Designing a minibinder for a Campylobacter thioesterase family protein

The target, a thioesterase family protein from Campylobacter: MKIRIYYEDTDAGGIVYHANYIKFCERARSECFLKENLAPFTKDGFFVVSQINAKYISPAKFGDTIEITTKVKESKKASCIIEHKIYKIASIKECSLNEILFEAQIKLAFVNNGKPSKIPENIFNFISTKLI

The starting binder, 64 residues long: GKLSINAEFYEKDKNGKLVKAMEASFESDDNNGKYHVSPKVYDPAFDKKKALKEFLDFIKSLLR

The target site has two main parts: a strand from V49 to Y56, followed by I57, and a helical patch of H18, A19, I22 and K23, with loop residues D11, V16 and Y17 nearby. The binder's first strand pairs with the target strand through backbone hydrogen bonds, while its helix lies against the patch.

All structures and effects here come from computational predictions of the interface, and none is measured. Each design is made from and compared with the current lead, initially the starting binder.

1. Problem: Is F to V at position 58 worth keeping? Solution: Yes, predicted binding improves, and this becomes the current lead. On the binder's helix, F58 contacts target A19, I22 and I52, whereas valine reaches only A19. A gain despite lost contacts suggests that the ring is too bulky for the helix to settle comfortably.

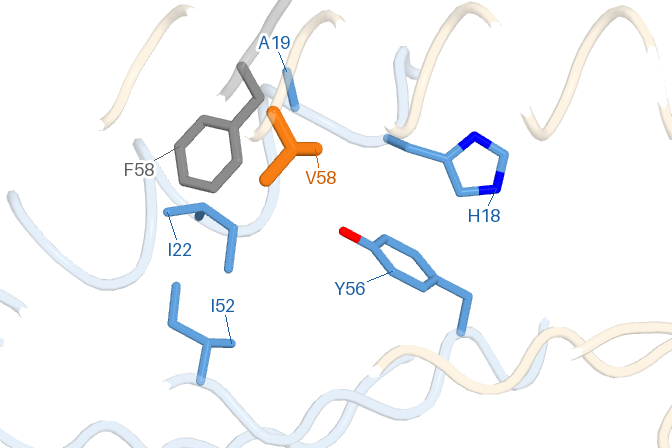
F to V at position 58, with the old side chain gray, the new one orange, and target H18, A19, I22, I52 and Y56 blue. Throughout, dashed lines are the polar contacts of just the one model drawn; the description keeps to bonds found in a majority of the models.

2. Problem: Does F to R at position 9 make a better, worse or equivalent binder? Solution: A worse one, by prediction. On the binder's first strand, F9 rests against target H18 and Y56, but arginine keeps only Y56. Although binder V58 picks up target H18, binder E54 loses its contact with target Y17 and its hydrogen bond to the H18 backbone. These target rings probably prefer an aromatic neighbour.

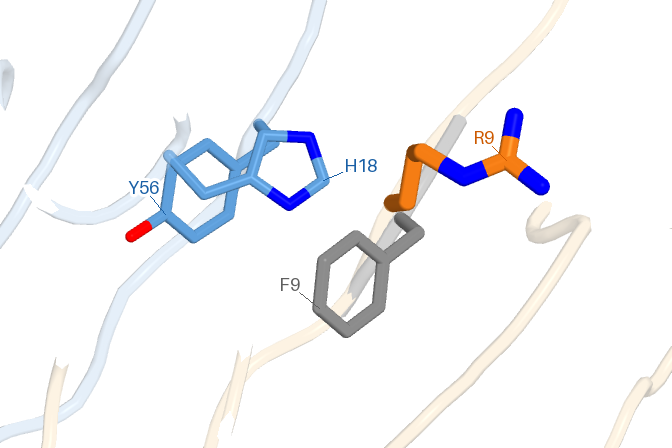
F to R at position 9, beside target H18 and Y56.

3. Problem: Is S to T at position 4 affinity-enhancing, affinity-reducing or neutral? Solution: Neutral in the prediction, so the current lead stays. Either residue hydrogen-bonds to target S50 and I52 backbone to backbone, a strand pairing that threonine's extra methyl group leaves intact.

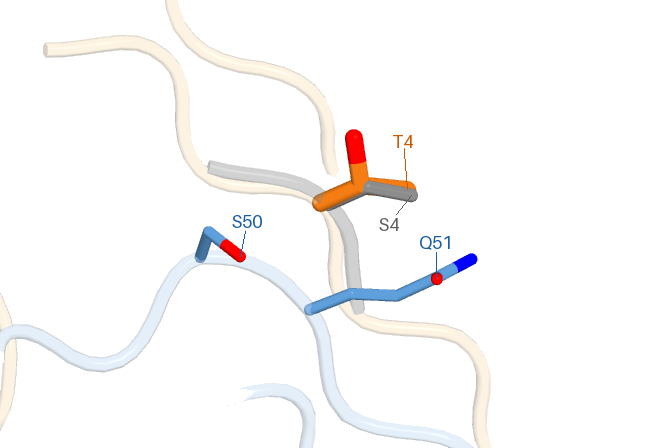
S to T at position 4, with target S50 and Q51.

4. Problem: Should we worry about combining I to R at position 5, E to Q at position 54 and D to N at position 57? Solution: Yes, binding is predicted to worsen. Binder R5 retains target I52 and adds a hydrogen bond to the target V49 backbone, but binder L3 loses V49. Binder Q54 removes a like-charge pairing with target D11, yet gives up target Y17 and the bond to the H18 backbone. Position 57 only grazes target A19 either way. New contacts elsewhere, including binder L63 with target I22, do not compensate, and no single substitution can be blamed.

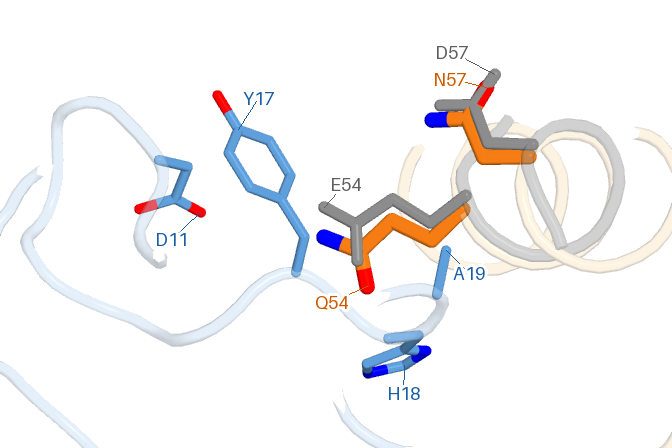
E to Q at position 54 and D to N at position 57, with target D11, Y17, H18 and A19.

5. Problem: Does L to V at position 62 help or hurt? Solution: It helps predicted binding and joins the current lead. On the binder's helix, L62 hardly meets target V49 and I52, while valine nestles against both, and binder V58 gains target H18. The shorter side chain may let the helix sit closer to this hydrophobic surface.

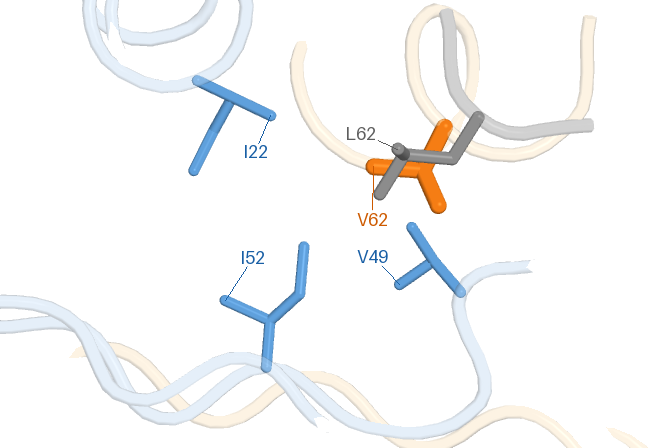
L to V at position 62, with target I22, V49 and I52.

6. Problem: Would S to I at position 4 be worth adopting? Solution: Not especially; predicted binding barely changes, and serine stays. Isoleucine preserves the backbone bonds to target S50 and I52 and adds contact with target Q51, which apparently contributes little.

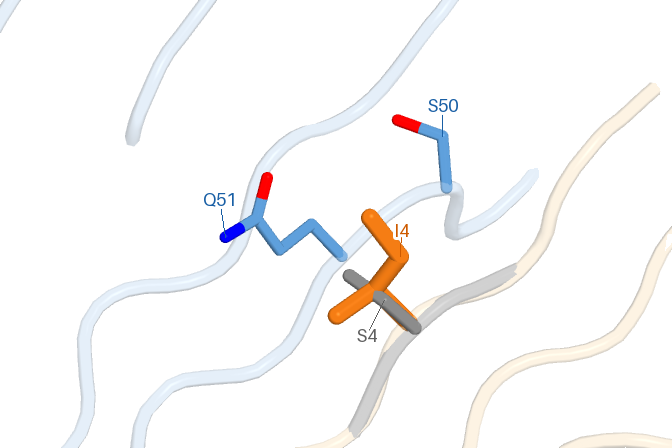
S to I at position 4, beside target S50 and Q51.

7. Problem: Is the binder better, worse or equivalent with V to F at position 58? Solution: It is predicted to be far worse. The restored ring keeps target A19 and trades H18 for I22, while binder V62 loses both target V49 and I52. Bulk here seems to spoil the fit one helical turn away.

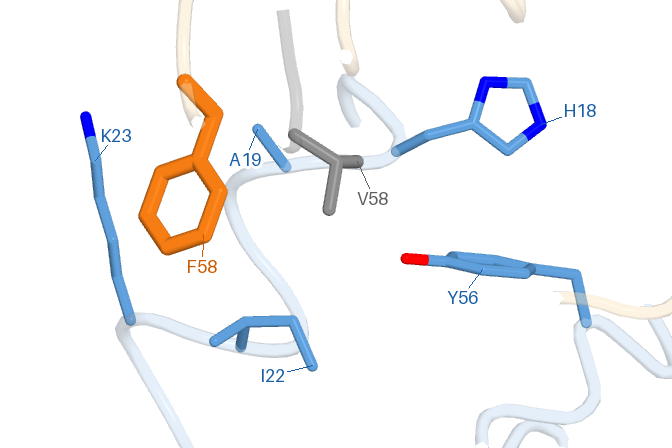
V to F at position 58, among target H18, A19, I22, K23 and Y56.

8. Problem: Does I to L at position 5 enhance affinity, reduce it or leave it alone? Solution: It reduces predicted affinity. Both strand residues touch target I52, so the direct contact does not explain the drop. Binder E54 does lose its bond to the target H18 backbone, hinting that different branching shifts the fit elsewhere.

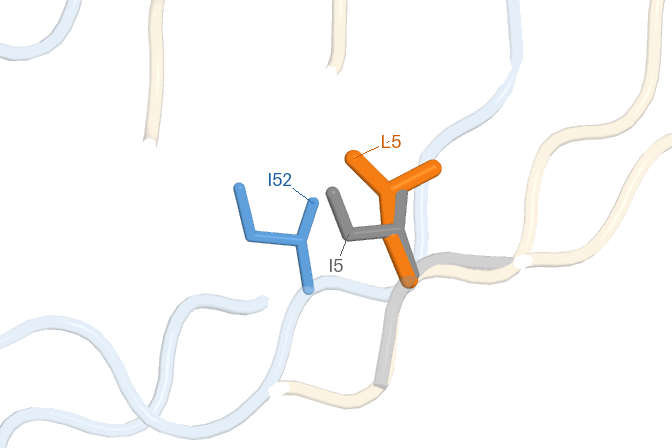
I to L at position 5, next to target I52.

9. Problem: Is A to R at position 7 cause for concern? Solution: Yes, predicted binding is far worse. On the binder's first strand, A7 sets its methyl group against target Y56. With arginine, the binder cannot be placed reliably, so its new contacts are unknown. A long, charged side chain plausibly has no room here.

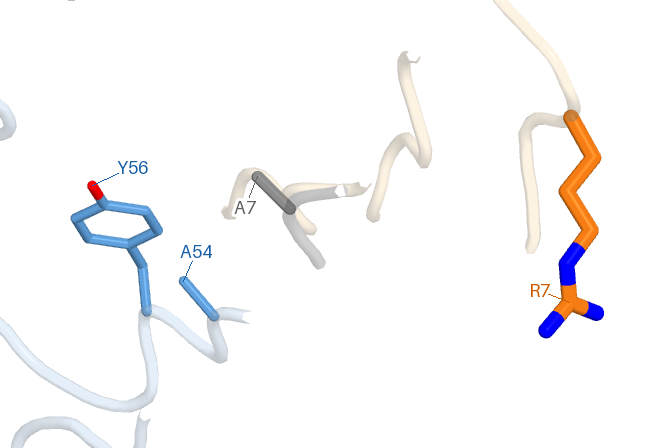
A to R at position 7, overlaid on the current lead's pose, with target A54 and Y56.

10. Problem: Together, do A to E at position 7, F to R at position 9 and R to Q at position 64 help or hurt? Solution: They hurt predicted binding badly, leaving no trustworthy arrangement of the complex. Beforehand, binder A7 and F9 both meet target Y56, F9 also meets target H18, and the binder's terminal R64 just brushes target E26. Arginine at position 9 is unfavourable alone in design 2, but each substitution's share here is unresolved.

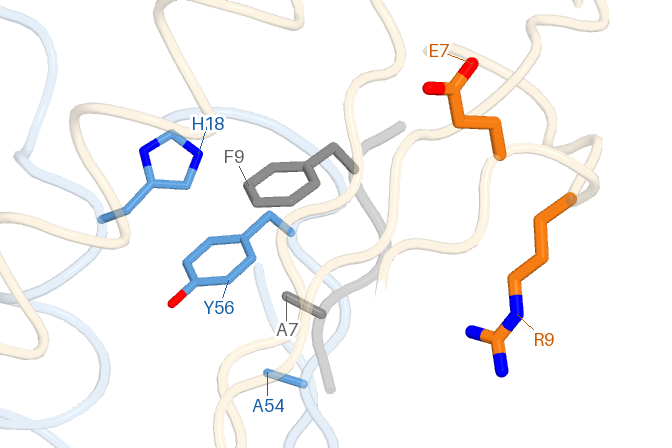
F to R at position 9 and A to E at position 7, overlaid on the current lead's pose, with target H18, A54 and Y56.

11. Problem: Are F to Y at position 9, D to W at position 57 and S to E at position 61 worth keeping as a set? Solution: Yes, computed binding improves, and all three enter the current lead. Binder Y9 preserves the ring contacts with target H18 and Y56, and W57, like the aspartate, only skims target A19. On the helix, binder S61 scarcely reaches target A19 and K23, whereas glutamate lies against both and forms a salt bridge with K23. Binder E54 also loses its unfavourable closeness to target D11, along with a hydrogen bond to H18. The salt bridge is a plausible contributor, but no design isolates it.

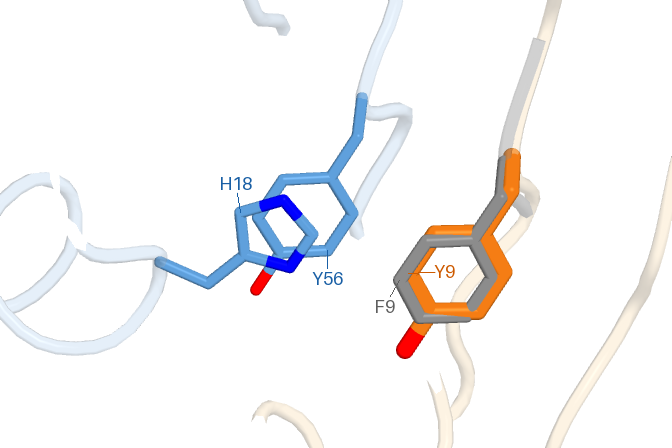
F to Y at position 9, with target H18 and Y56.

12. Problem: Do I to V at position 5, A to E at position 7 and Y to R at position 9 give a better, worse or equivalent binder? Solution: A far worse one in the prediction, with no dependable placement on the target. The original strand residues contact target I52, Y56 and H18. Putting two charges beside Y56 may be the trouble, as in design 10, though the three effects cannot be separated.

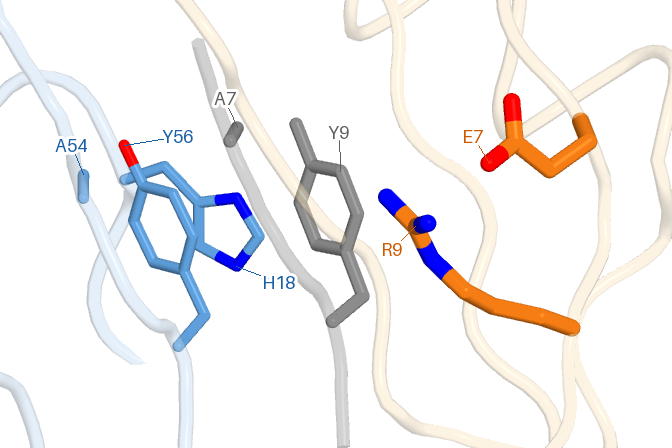
Y to R at position 9 and A to E at position 7, overlaid on the current lead's pose, with target H18, A54 and Y56.

13. Problem: Is V to L at position 58 affinity-enhancing, affinity-reducing or neutral? Solution: Affinity-reducing, as modelled. Like phenylalanine, leucine touches target A19 and I22 in place of H18 and A19. Binder E61 loses target A19, and binder E54 regains a hydrogen bond to target H18 but again sits near the negative D11. Even a modest increase over valine's size appears to disturb the helix.

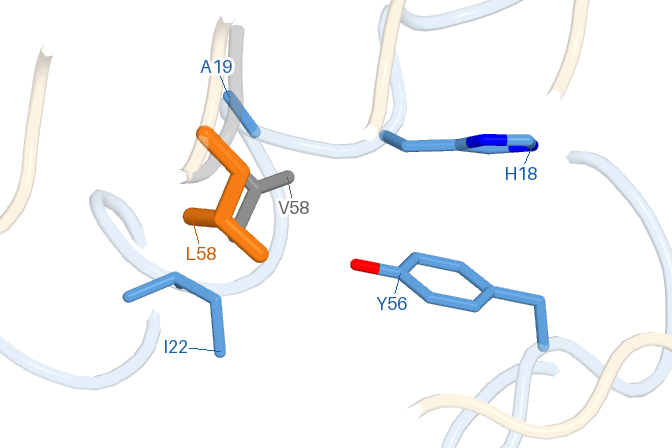
V to L at position 58, with target H18, A19, I22 and Y56.

14. Problem: Should E to F at position 54 worry us? Solution: Yes, binding is predicted to fall sharply. Binder E54 contacts target Y17 and H18 and hydrogen-bonds to the H18 backbone. Phenylalanine cannot make that bond and instead lies against target H18, A19 and I22. Binder W57 gains target A19 and K23, but binder V58 loses its target contacts and E61 loses A19, suggesting that the ring displaces the helix.

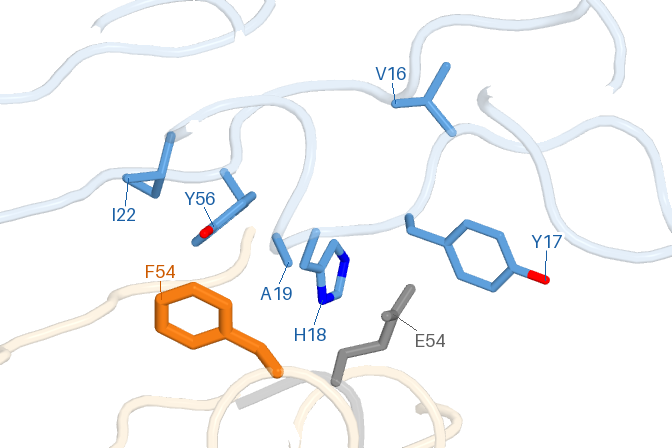
E to F at position 54, among target V16, Y17, H18, A19, I22 and Y56.

15. Problem: Do K to E at position 17, E to V at position 27 and K to A at position 50 help or hurt? Solution: Neither; predicted binding is about the same, and the current lead stays. Positions 17 and 27, on the binder's second strand, have no lasting target contact before or after. Alanine removes the salt bridge from binder K50 to target D11, while binder S4 gains a hydrogen bond to target Q51 and binder E61 loses target A19. That bridge looks dispensable, unless the other changes mask its loss.

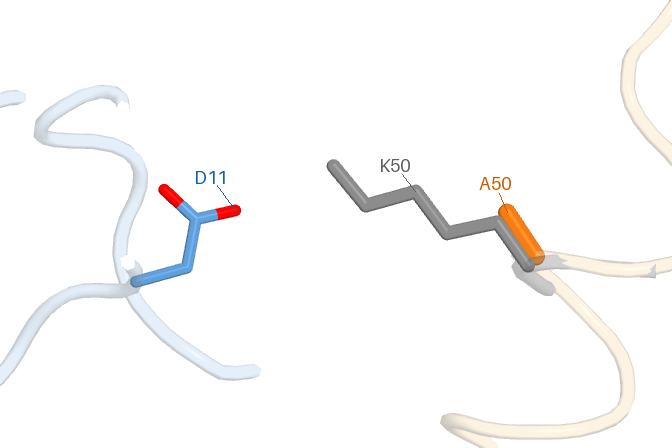
K to A at position 50, with target D11.

16. Problem: Would Y to K at position 9 be worth keeping? Solution: No, predicted binding declines steeply. Lysine still contacts target H18 and Y56 and even adds a hydrogen bond to H18. However, binder E54 loses target Y17, and binder E61 swaps target A19 for I22. As with arginine, a flexible, charged chain seems a poor replacement for a flat ring.

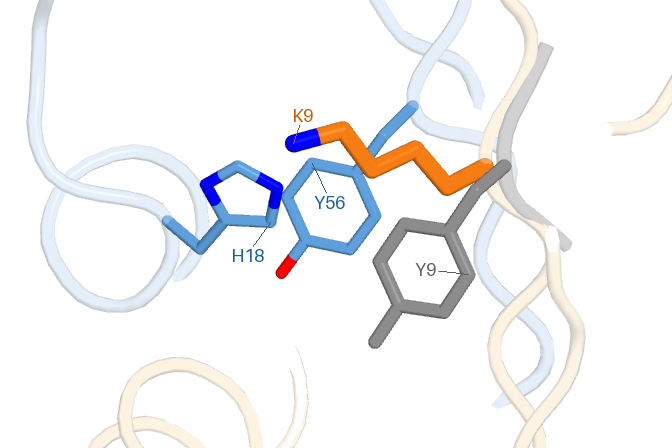
Y to K at position 9, beside target H18 and Y56.

17. Problem: Is the binder better, worse or equivalent with A to V at position 7, E to D at position 8 and R to E at position 64? Solution: Worse, by prediction. Binder V7 still meets target Y56, and D8 keeps the backbone bonds to target A54 and Y56 but, being shorter, loses target K55. Position 64 has no stable contact either way. Binder E61 gains target I22, while binder E54 approaches the like-charged target D11. Crowding at position 7 or lost reach at position 8 could contribute, but neither is tested alone.

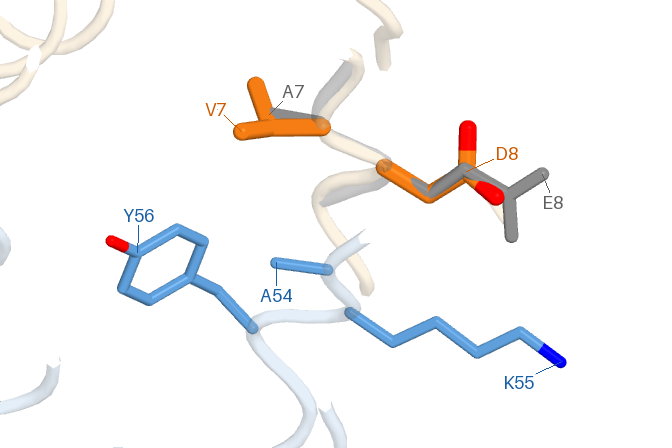
E to D at position 8 and A to V at position 7, with target A54, K55 and Y56.

The best overall is design 11, predicted to bind far better than the start. It carries F to Y at position 9, D to W at position 57, F to V at position 58, S to E at position 61 and L to V at position 62.

Its sequence: GKLSINAEYYEKDKNGKLVKAMEASFESDDNNGKYHVSPKVYDPAFDKKKALKEFLWVIKEVLR

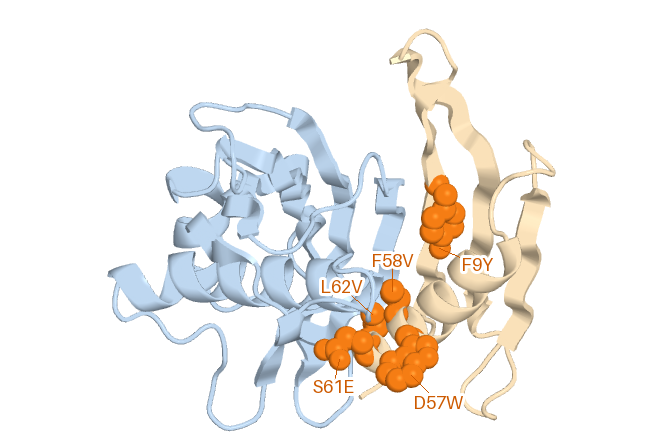
The whole final complex, with the target pale blue, the binder pale orange and side chains that differ from the start as orange spheres.

Against this target, the predictions favour a binder strand paired through the backbone at positions 4, 6, 8 and 10, with position 4 accepting serine, threonine or isoleucine. Binder L3 covers target V49 and S50, and binder Y10 and L18 cover target I57. The preferred side chains are isoleucine at position 5 against target I52, a small alanine at 7 against Y56, and an aromatic ring at 9 against H18 and Y56.

On the binder's helix, they favour compact valines at positions 58 and 62, and glutamate at 54 to hydrogen-bond with the target H18 backbone. Glutamate at 61 suits target K23, although its benefit is seen only in combination. The substitutions to avoid, by these predictions, put a charge at position 7 or 9, leucine at 5, phenylalanine at 54, or a side chain bulkier than valine at 58.